The target is the PsiF repeat-containing protein from Pseudogulbenkiania.

Target sequence: MRQKHGLSGLCALLLAASVGAQPWQAGPDNTPGWKMMTPEERSEHIKTMHSFTSLESCQAYLKQHRDQMQQRAKSRHMRSLGRMRHDPCQQMKAMGQFKPAP

Starting nanobody, numbered sequentially along the chain: QVQLQESGGGLVQAGGSLRLSCAASEHTFSIVFMGWFRQAPGKEREFVAAINWNVGSTYYADSVKGRFTISRDNAKRTQYLQMSSLKPEDTAVYYCAAGPGILSPREAAGYSYWGQGTQVTVSS

Folding the sequences together gives this model.
Amino acid sequence: MRQKHGLSGLCALLLAASVGAQPWQAGPDNTPGWKMMTPEERSEHIKTMHSFTSLESCQAYLKQHRDQMQQRAKSRHMRSLGRMRHDPCQQMKAMGQFKPAP
Amino acid sequence: QVQLQESGGGLVQAGGSLRLSCAASEHTFSIVFMGWFRQAPGKEREFVAAINWNVGSTYYADSVKGRFTISRDNAKRTQYLQMSSLKPEDTAVYYCAAGPGILSPREAAGYSYWGQGTQVTVSS
């Protein structure tokens, strides 16, 4: 981020935090199967998480995402996914970052 | 139960164009991607194009990139595949698909609903 802007205010949004206005971010604590996801999968997941207008639609998507990641873990002979430390749909709701309903 | 209905297939000369449409009978939260797959006689079904229904991001097979364009009209629950510069090797049954597509929108396994298919034939 720093090298792309010559400036940039948001960085990692790294140094000076704005009050309560930070965008929701995906990571290992709130994304089932994060370590098994490619960068393309992570990017598409983030875009999709920002597209929902309701908790219900977010939770339906998250369930399907988790189910597919559990299948991936099984096919790779890895442990079943544990519980996430943070529920990303509840995070989005609490932060007020669902899109307005059309 | 979501039902998908394709239309727009037919016979066209090489270099010509066709527009395929696929309408969904209803929306469900499990549909994040809609897409097209195709299957020629004696070949495996292959990915053609997909669109994220919510955000509009698009994906194409290399063999159609630059010639095919996928789009959507959310109000009509309809996706479109504009096919241009058609070649005889584009001849196939084209299937509309819808589903979560989460791991990869390019993989048939990520799609829960499928149309019955529409024939596209490109003659020399």

All structures and effects on binding here are computed predictions, not measurements.

Computationally, the binder carrying Phe33Leu binds comparably to the starting design, which remains the parent. In CDR1, Phe33 rests against target Glu44, whereas the smaller leucine makes no lasting contact. Binder Val32 picks up target Thr48, perhaps making up the loss, while binder Glu107 comes near the similarly charged target Glu41.

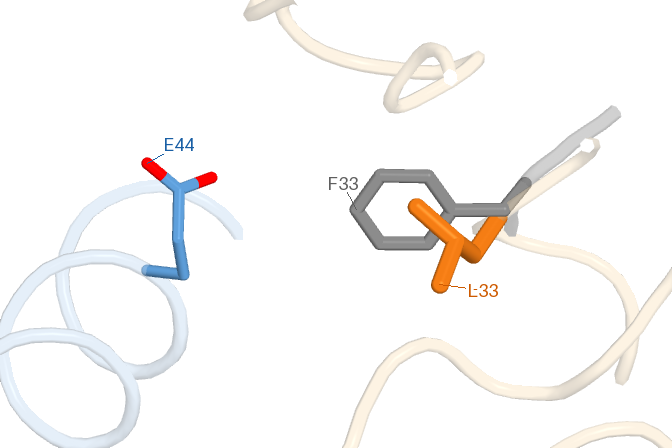
Phe33Leu beside target Glu44, with the old side chain gray, the new one orange and target residues blue. In every panel, a dashed line is a polar contact in that particular model; the text counts only contacts that most of the models share.

Here Ser30Asn is predicted to keep binding steady, and the parent stays. Both serine and asparagine at this CDR1 position only graze target Gln64, so exchanging one small polar group for another probably has little to act on.

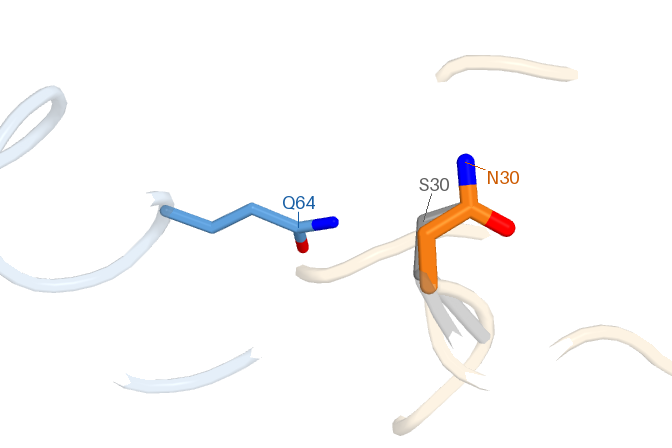
Ser30Asn beside target Gln64.

The Asn52Asp/Val55Gln variant is expected to lose much of its affinity and is dropped. In the parent's CDR2, Asn52 hydrogen bonds to target Glu44 and Thr48, and Val55 lies against target Lys47. The variant has no reliable placement. Aspartate would remove a hydrogen bond donor and put negative charge beside a glutamate, a plausible cause, though the loss of valine's nonpolar surface could also contribute.

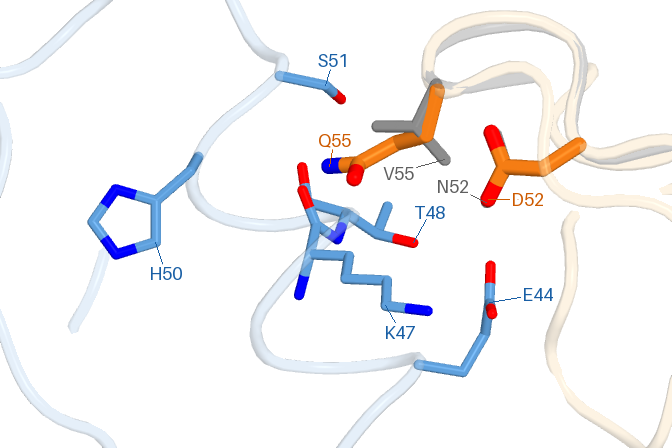
Asn52Asp/Val55Gln laid onto the parent's pose, with target Glu44, Lys47, Thr48 and Ser51.

If the binder undergoes Tyr59Arg/Pro100Tyr, its complex is predicted to form far more readily, and this variant becomes the parent. In CDR2, Tyr59 packs against target Glu40 and Glu44 and hydrogen bonds to the latter; arginine forms salt bridges with both. In CDR3, Pro100 hardly reaches target Gln64, but tyrosine spreads across target Tyr61, Gln64, His65 and Gln68 and hydrogen bonds to His65. Binder Ile102 moves from Gln64 and His65 toward Glu44. Charge pairing and a broad aromatic surface could each help, and this trial cannot separate them.

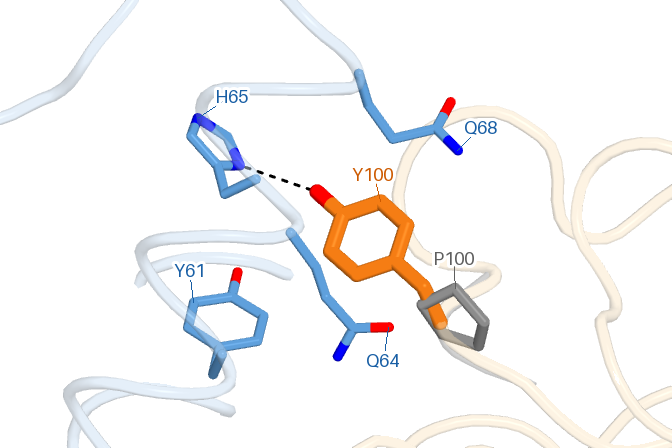
Pro100Tyr with target Tyr61, Gln64, His65 and Gln68.

Our model estimates that Gly99Asn/Ser104Asp/Gly110Gln boosts binding, so all three CDR3 replacements are carried forward. Neither glycine holds a steady contact, whereas Asn99 packs against and hydrogen bonds to target Gln64, and Gln110 leans on target Gln68. Ser104 brushes Gln68, while Asp104 has no consistent partner. The binder also shifts: its Phe33 leaves target Glu44 for Thr48 and Tyr61, and its Arg59 loses the bridge to Glu44. Amides suit these target glutamines, but the gain may owe as much to the new pose.

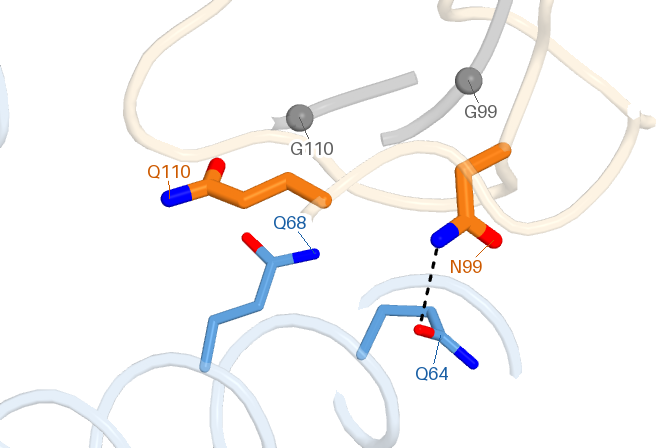
Gly99Asn and Gly110Gln with target Gln64 and Gln68.

In the computation, the reversal Gln110Gly binds about as well as the parent, which keeps its glutamine. Glycine gives up nearly all contact with target Gln68. Binder Phe33 and Arg59 return to target Glu44, and binder Asn99 loses its hydrogen bond to target Gln64. The two arrangements seem interchangeable, suggesting that Gln110 is not essential to the previous gain.

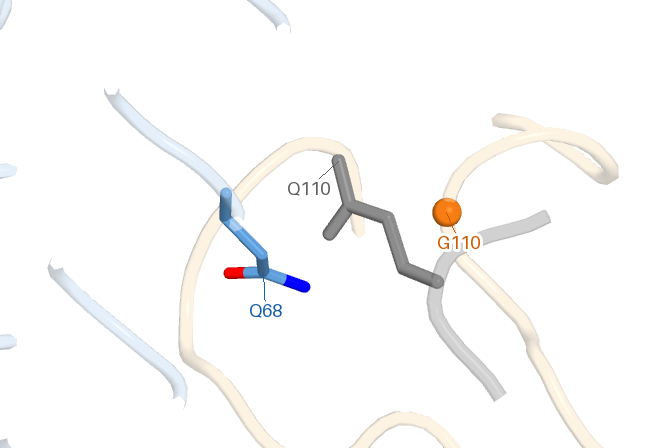
Gln110Gly beside target Gln68.

Here Gly101Glu lowers predicted binding and is not kept. This CDR3 glycine hydrogen bonds to target Gln68 through its backbone. Glutamate preserves that bond, adds others to target Tyr61 and His65, and packs against both and Gln64. Meanwhile binder Phe33 loses target Thr48, and binder Asn99 loses its bond to Gln64. The added contacts do not explain the decline; partly burying a charge, or restricting a loop that needs glycine's flexibility, may cost more than they return.

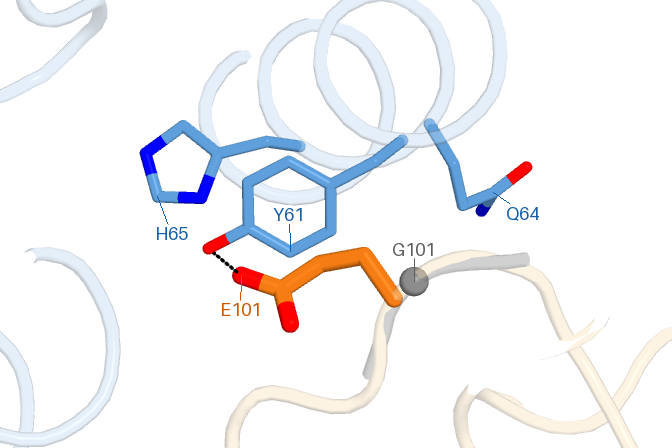
Gly101Glu with target Tyr61, Gln64 and His65.

The Phe33Val/Asn99Gly/Gly101Pro variant is predicted to lose a great deal of affinity, leaving the parent in place. Val33 lacks phenylalanine's contacts with target Thr48 and Tyr61, Gly99 lacks asparagine's hold on target Gln64, and Pro101 loses the backbone bond to target Gln68. Binder Tyr100 gains contacts, including its own backbone bond to Gln68, apparently without compensating. A rigid proline may distort CDR3, but any of the three replacements could contribute.

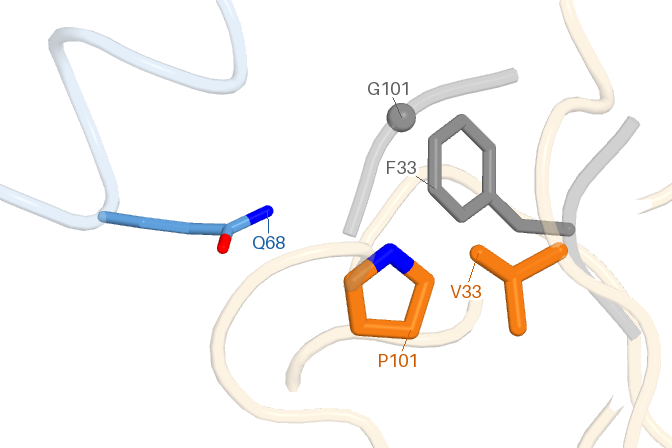
Gly101Pro and Phe33Val with target Gln68, the parent laid onto the new pose.

With Gly101Val/Gln110Val, the modelled complex forms much less readily, and the variant is discarded. Both parent residues touch target Gln68, Gly101 by its backbone and Gln110 by packing, but the variant settles into no trustworthy pose. Since position 110 tolerates losing its side chain, suspicion falls on the branched valine at 101, although valine at 110 is never tested alone.

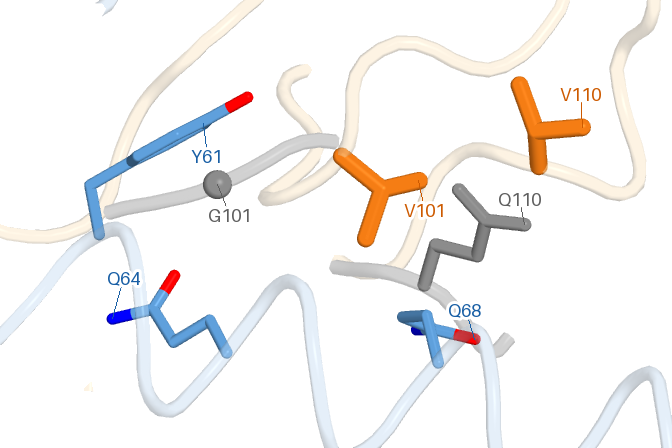
Gly101Val/Gln110Val with target Tyr61, Gln64 and Gln68.

Our model estimates that Val55Leu/Ile102Ser sharply diminishes binding, so the parent stands. Val55 packs against target Lys47, while Ile102 only skims target Gln68 in this parent, and the variant's placement is uncertain. Those modest contacts do not explain so large a loss. Leucine may fit poorly in CDR2, or serine may remove nonpolar bulk that supports CDR3.

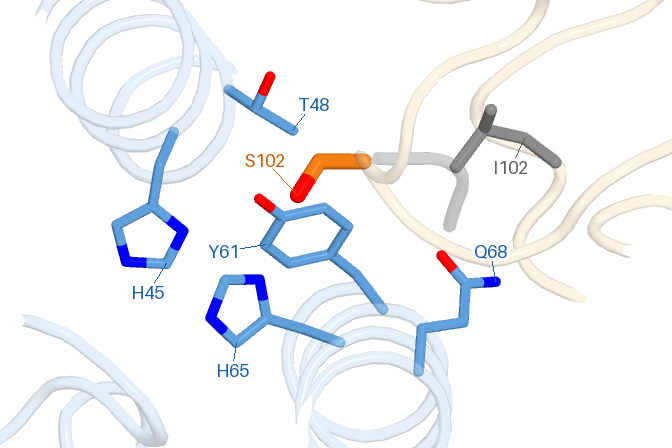
Ile102Ser laid onto the parent's pose, with target His45, Thr48, Tyr61, His65 and Gln68.

Computationally, the binder carrying Asn54Gln/Leu103Tyr/Ser112Asp binds far less favorably than the parent and is set aside. In CDR2, Asn54 packs against and hydrogen bonds to target Ser51. In CDR3, Leu103 packs against target Gln68 and Met69, with a backbone bond to Gln68, and Ser112 just reaches target Gln64. No dependable pose emerges. A longer amide at 54 or a bulky ring at 103 could spoil a close fit, though neither is isolated.

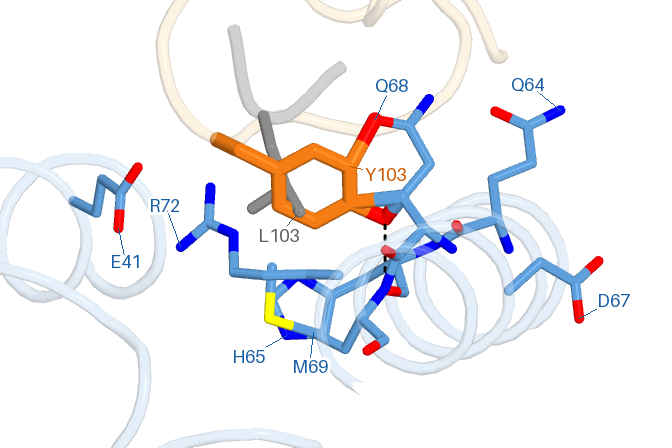
Leu103Tyr with target Glu41, His65, Gln68, Met69 and Arg72.

Here Leu103Pro is predicted to lower binding greatly and is rejected. Leucine's packing on target Gln68 and Met69 and its backbone bond dwindle to a faint touch on Gln68. Binder Phe33 and Asn99 also lose packing, while binder Val32 gains target Thr48, Phe52 and Tyr61. Proline is shorter, constrains the backbone and has no amide hydrogen, so this single replacement suggests that leucine's shape, its backbone bond or both anchor the loop.

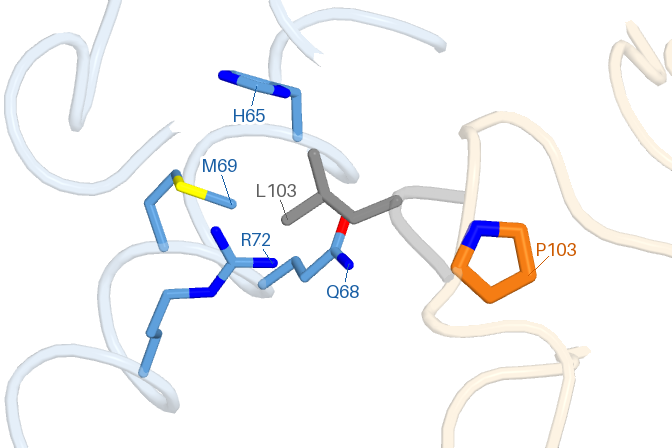
Leu103Pro with target His65, Gln68, Met69 and Arg72.

The Asn52Met/Ser57Asp/Asn99Asp variant is expected to have much weaker affinity, and the parent is retained. Binder Asn52 and Ser57 both hydrogen bond to target Glu44, Asn52 also to target Thr48, and binder Asn99 to target Gln64. The variant cannot be placed with confidence. Methionine cannot reproduce asparagine's bonds, and aspartate at 57 would face a like charge, so Glu44 plausibly loses both CDR2 partners.

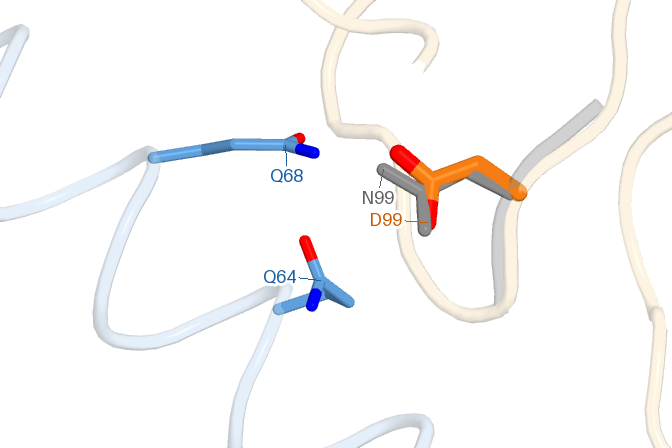
Asn99Asp laid onto the parent's pose, with target Gln64 and Gln68.

If the current parent undergoes Phe33Leu, its complex is predicted to form more readily, and the replacement is carried forward. Leucine gives up the ring's packing on target Thr48 and Tyr61 and has no steady contact itself. Binder Val32 gains target Phe52 and Tyr61, and binder Tyr100 gains target Gln64, although binder Asn99 and Gly101 lose hydrogen bonds and Gln110 loses packing. Removing the ring may let its neighbors settle closer. The same replacement is neutral in the first trial, so its value seems to depend on the intervening changes.

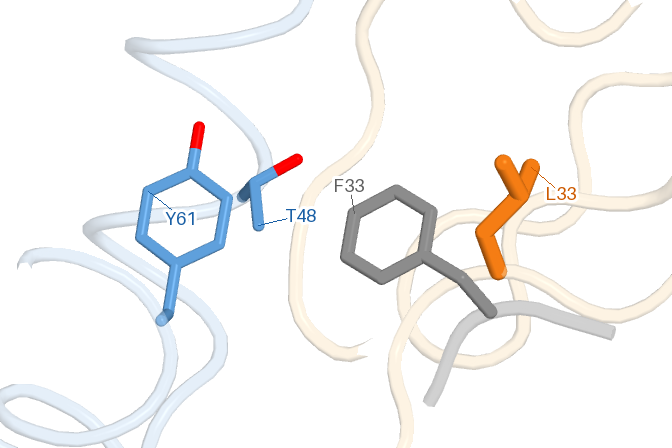
Phe33Leu with target Thr48 and Tyr61.

Our model estimates that Thr28Arg/Val32Phe/Val55His strongly diminishes binding, and none is kept. Position 28 in CDR1 stays off the target with either side chain. Phe32 retains valine's contacts with target Phe52 and Tyr61 but trades Thr48 for Gln64. His55 still packs on target Lys47, adds Thr48 and hydrogen bonds to Glu44, while binder Asn52 loses its own bond to Glu44. Binder Asn99 and Tyr100 also lose packing. Rings in place of two compact valines may push the loops out of position.

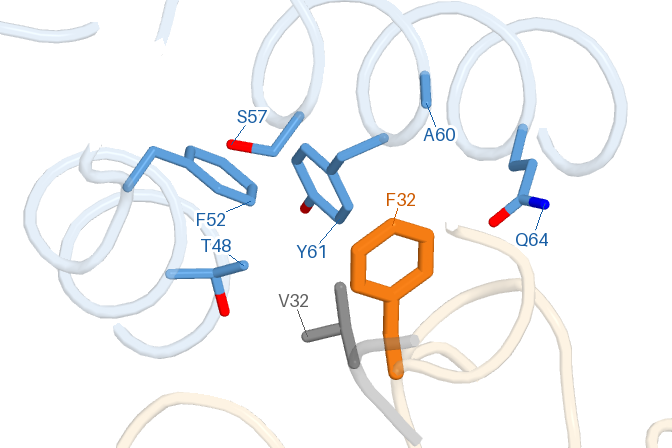
Val32Phe with target Thr48, Phe52, Ala60, Tyr61 and Gln64.

By computation, the binder carrying Ser112Arg binds comparably to the parent, which is unchanged. Serine scarcely meets target Gln64, and arginine brings its positive charge near target Lys63. Binder Tyr100 loses target Ala60, and binder Gln110 loses a hydrogen bond to target Gln71. This position probably lies far enough out for solvent to soften the repulsion.

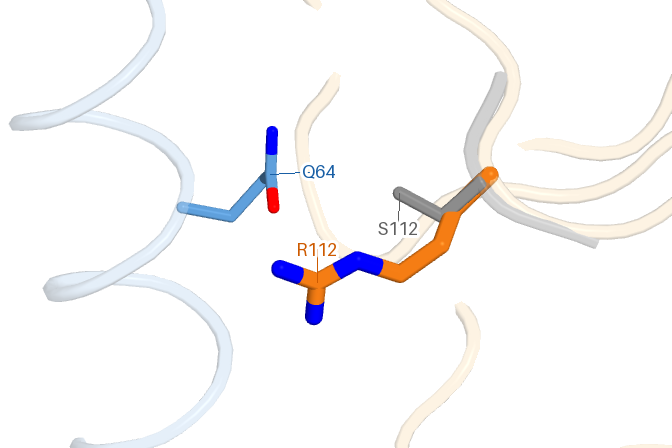
Ser112Arg beside target Gln64.

Here Asn99Asp keeps predicted binding steady, so the parent retains asparagine. Asn99 now only packs against target Gln64, and aspartate adds hydrogen bonds to Gln64 and Gln68. Binder Ile102 trades target Thr48 for His45, and binder Val32 loses target Tyr61, possibly offsetting the new bonds. This tolerance suggests that the loss with Asn52Met/Ser57Asp/Asn99Asp arises in CDR2, although the parent differs.

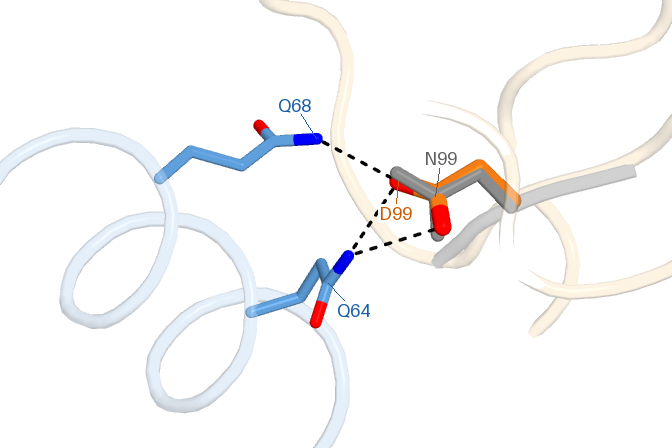
Asn99Asp with target Gln64 and Gln68.

The Asn52Asp/Leu103Phe variant is predicted to lose much of its affinity and is not adopted. In the parent, Asn52 bonds to target Glu44 and Thr48, and Leu103 packs against target Glu41, Gln68 and Met69 while keeping its backbone bond. The variant yields no convincing pose. Repulsion from Glu44 and crowding by a rigid ring are both plausible, and both fit earlier results at these positions.

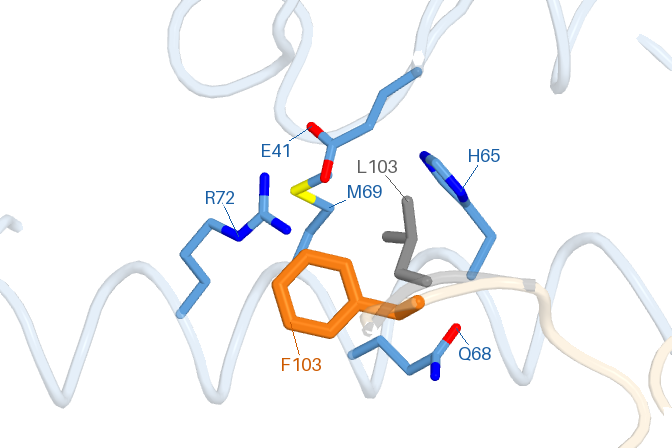
Leu103Phe laid onto the parent's pose, with target Glu41, His65, Gln68, Met69 and Arg72.

The best design overall carries Phe33Leu/Tyr59Arg/Gly99Asn/Pro100Tyr/Ser104Asp/Gly110Gln. It has a confidently modelled interface and is predicted to bind far better than the starting nanobody.

Final sequence: QVQLQESGGGLVQAGGSLRLSCAASEHTFSIVLMGWFRQAPGKEREFVAAINWNVGSTRYADSVKGRFTISRDNAKRTQYLQMSSLKPEDTAVYYCAANYGILDPREAAQYSYWGQGTQVTVSS

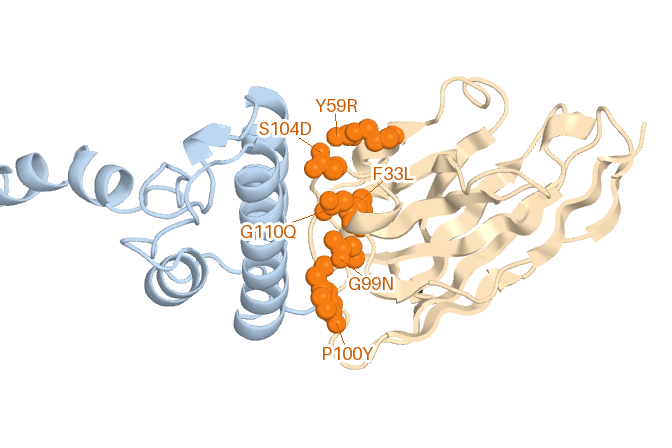
The final complex, with the target pale blue, the binder pale orange and side chains that differ from the start as orange spheres.

The predictions favor a binder that meets this largely helical site with short polar groups and moderately sized nonpolar ones. In CDR2, that means neutral hydrogen bonding side chains: Asn52 and Ser57 for target Glu44, Asn52 also for Thr48, and Asn54 for Ser51, with Val55 against Lys47. Binder Val32 and Ile102 cover target Thr48 and Tyr61, helped indirectly by leucine at 33.

In CDR3, the predictions favor Leu103 against target Glu41, Gln68 and Met69, with its backbone bonded to Gln68, and glycine at 101. Binder Tyr100 lies across target Ala60 and Gln64, and position 99 accepts asparagine or aspartate beside Gln64. Binder Asp104 pairs with target Arg72 despite nearby Glu41, and Gln110 bonds to target Gln68 and Gln71, though glycine serves equally in an earlier parent. Arg59 arrives with the large gain but is not among the final contacts, and positions 30 and 112 tolerate the single replacements tried.

The predictions most directly disfavor glutamate at 101 and proline at 103. On weaker evidence, from combined replacements, they also argue against other side chains at 101, acids facing target Glu44, serine at 102, rings at 32 or 103, and anything larger than valine at 55.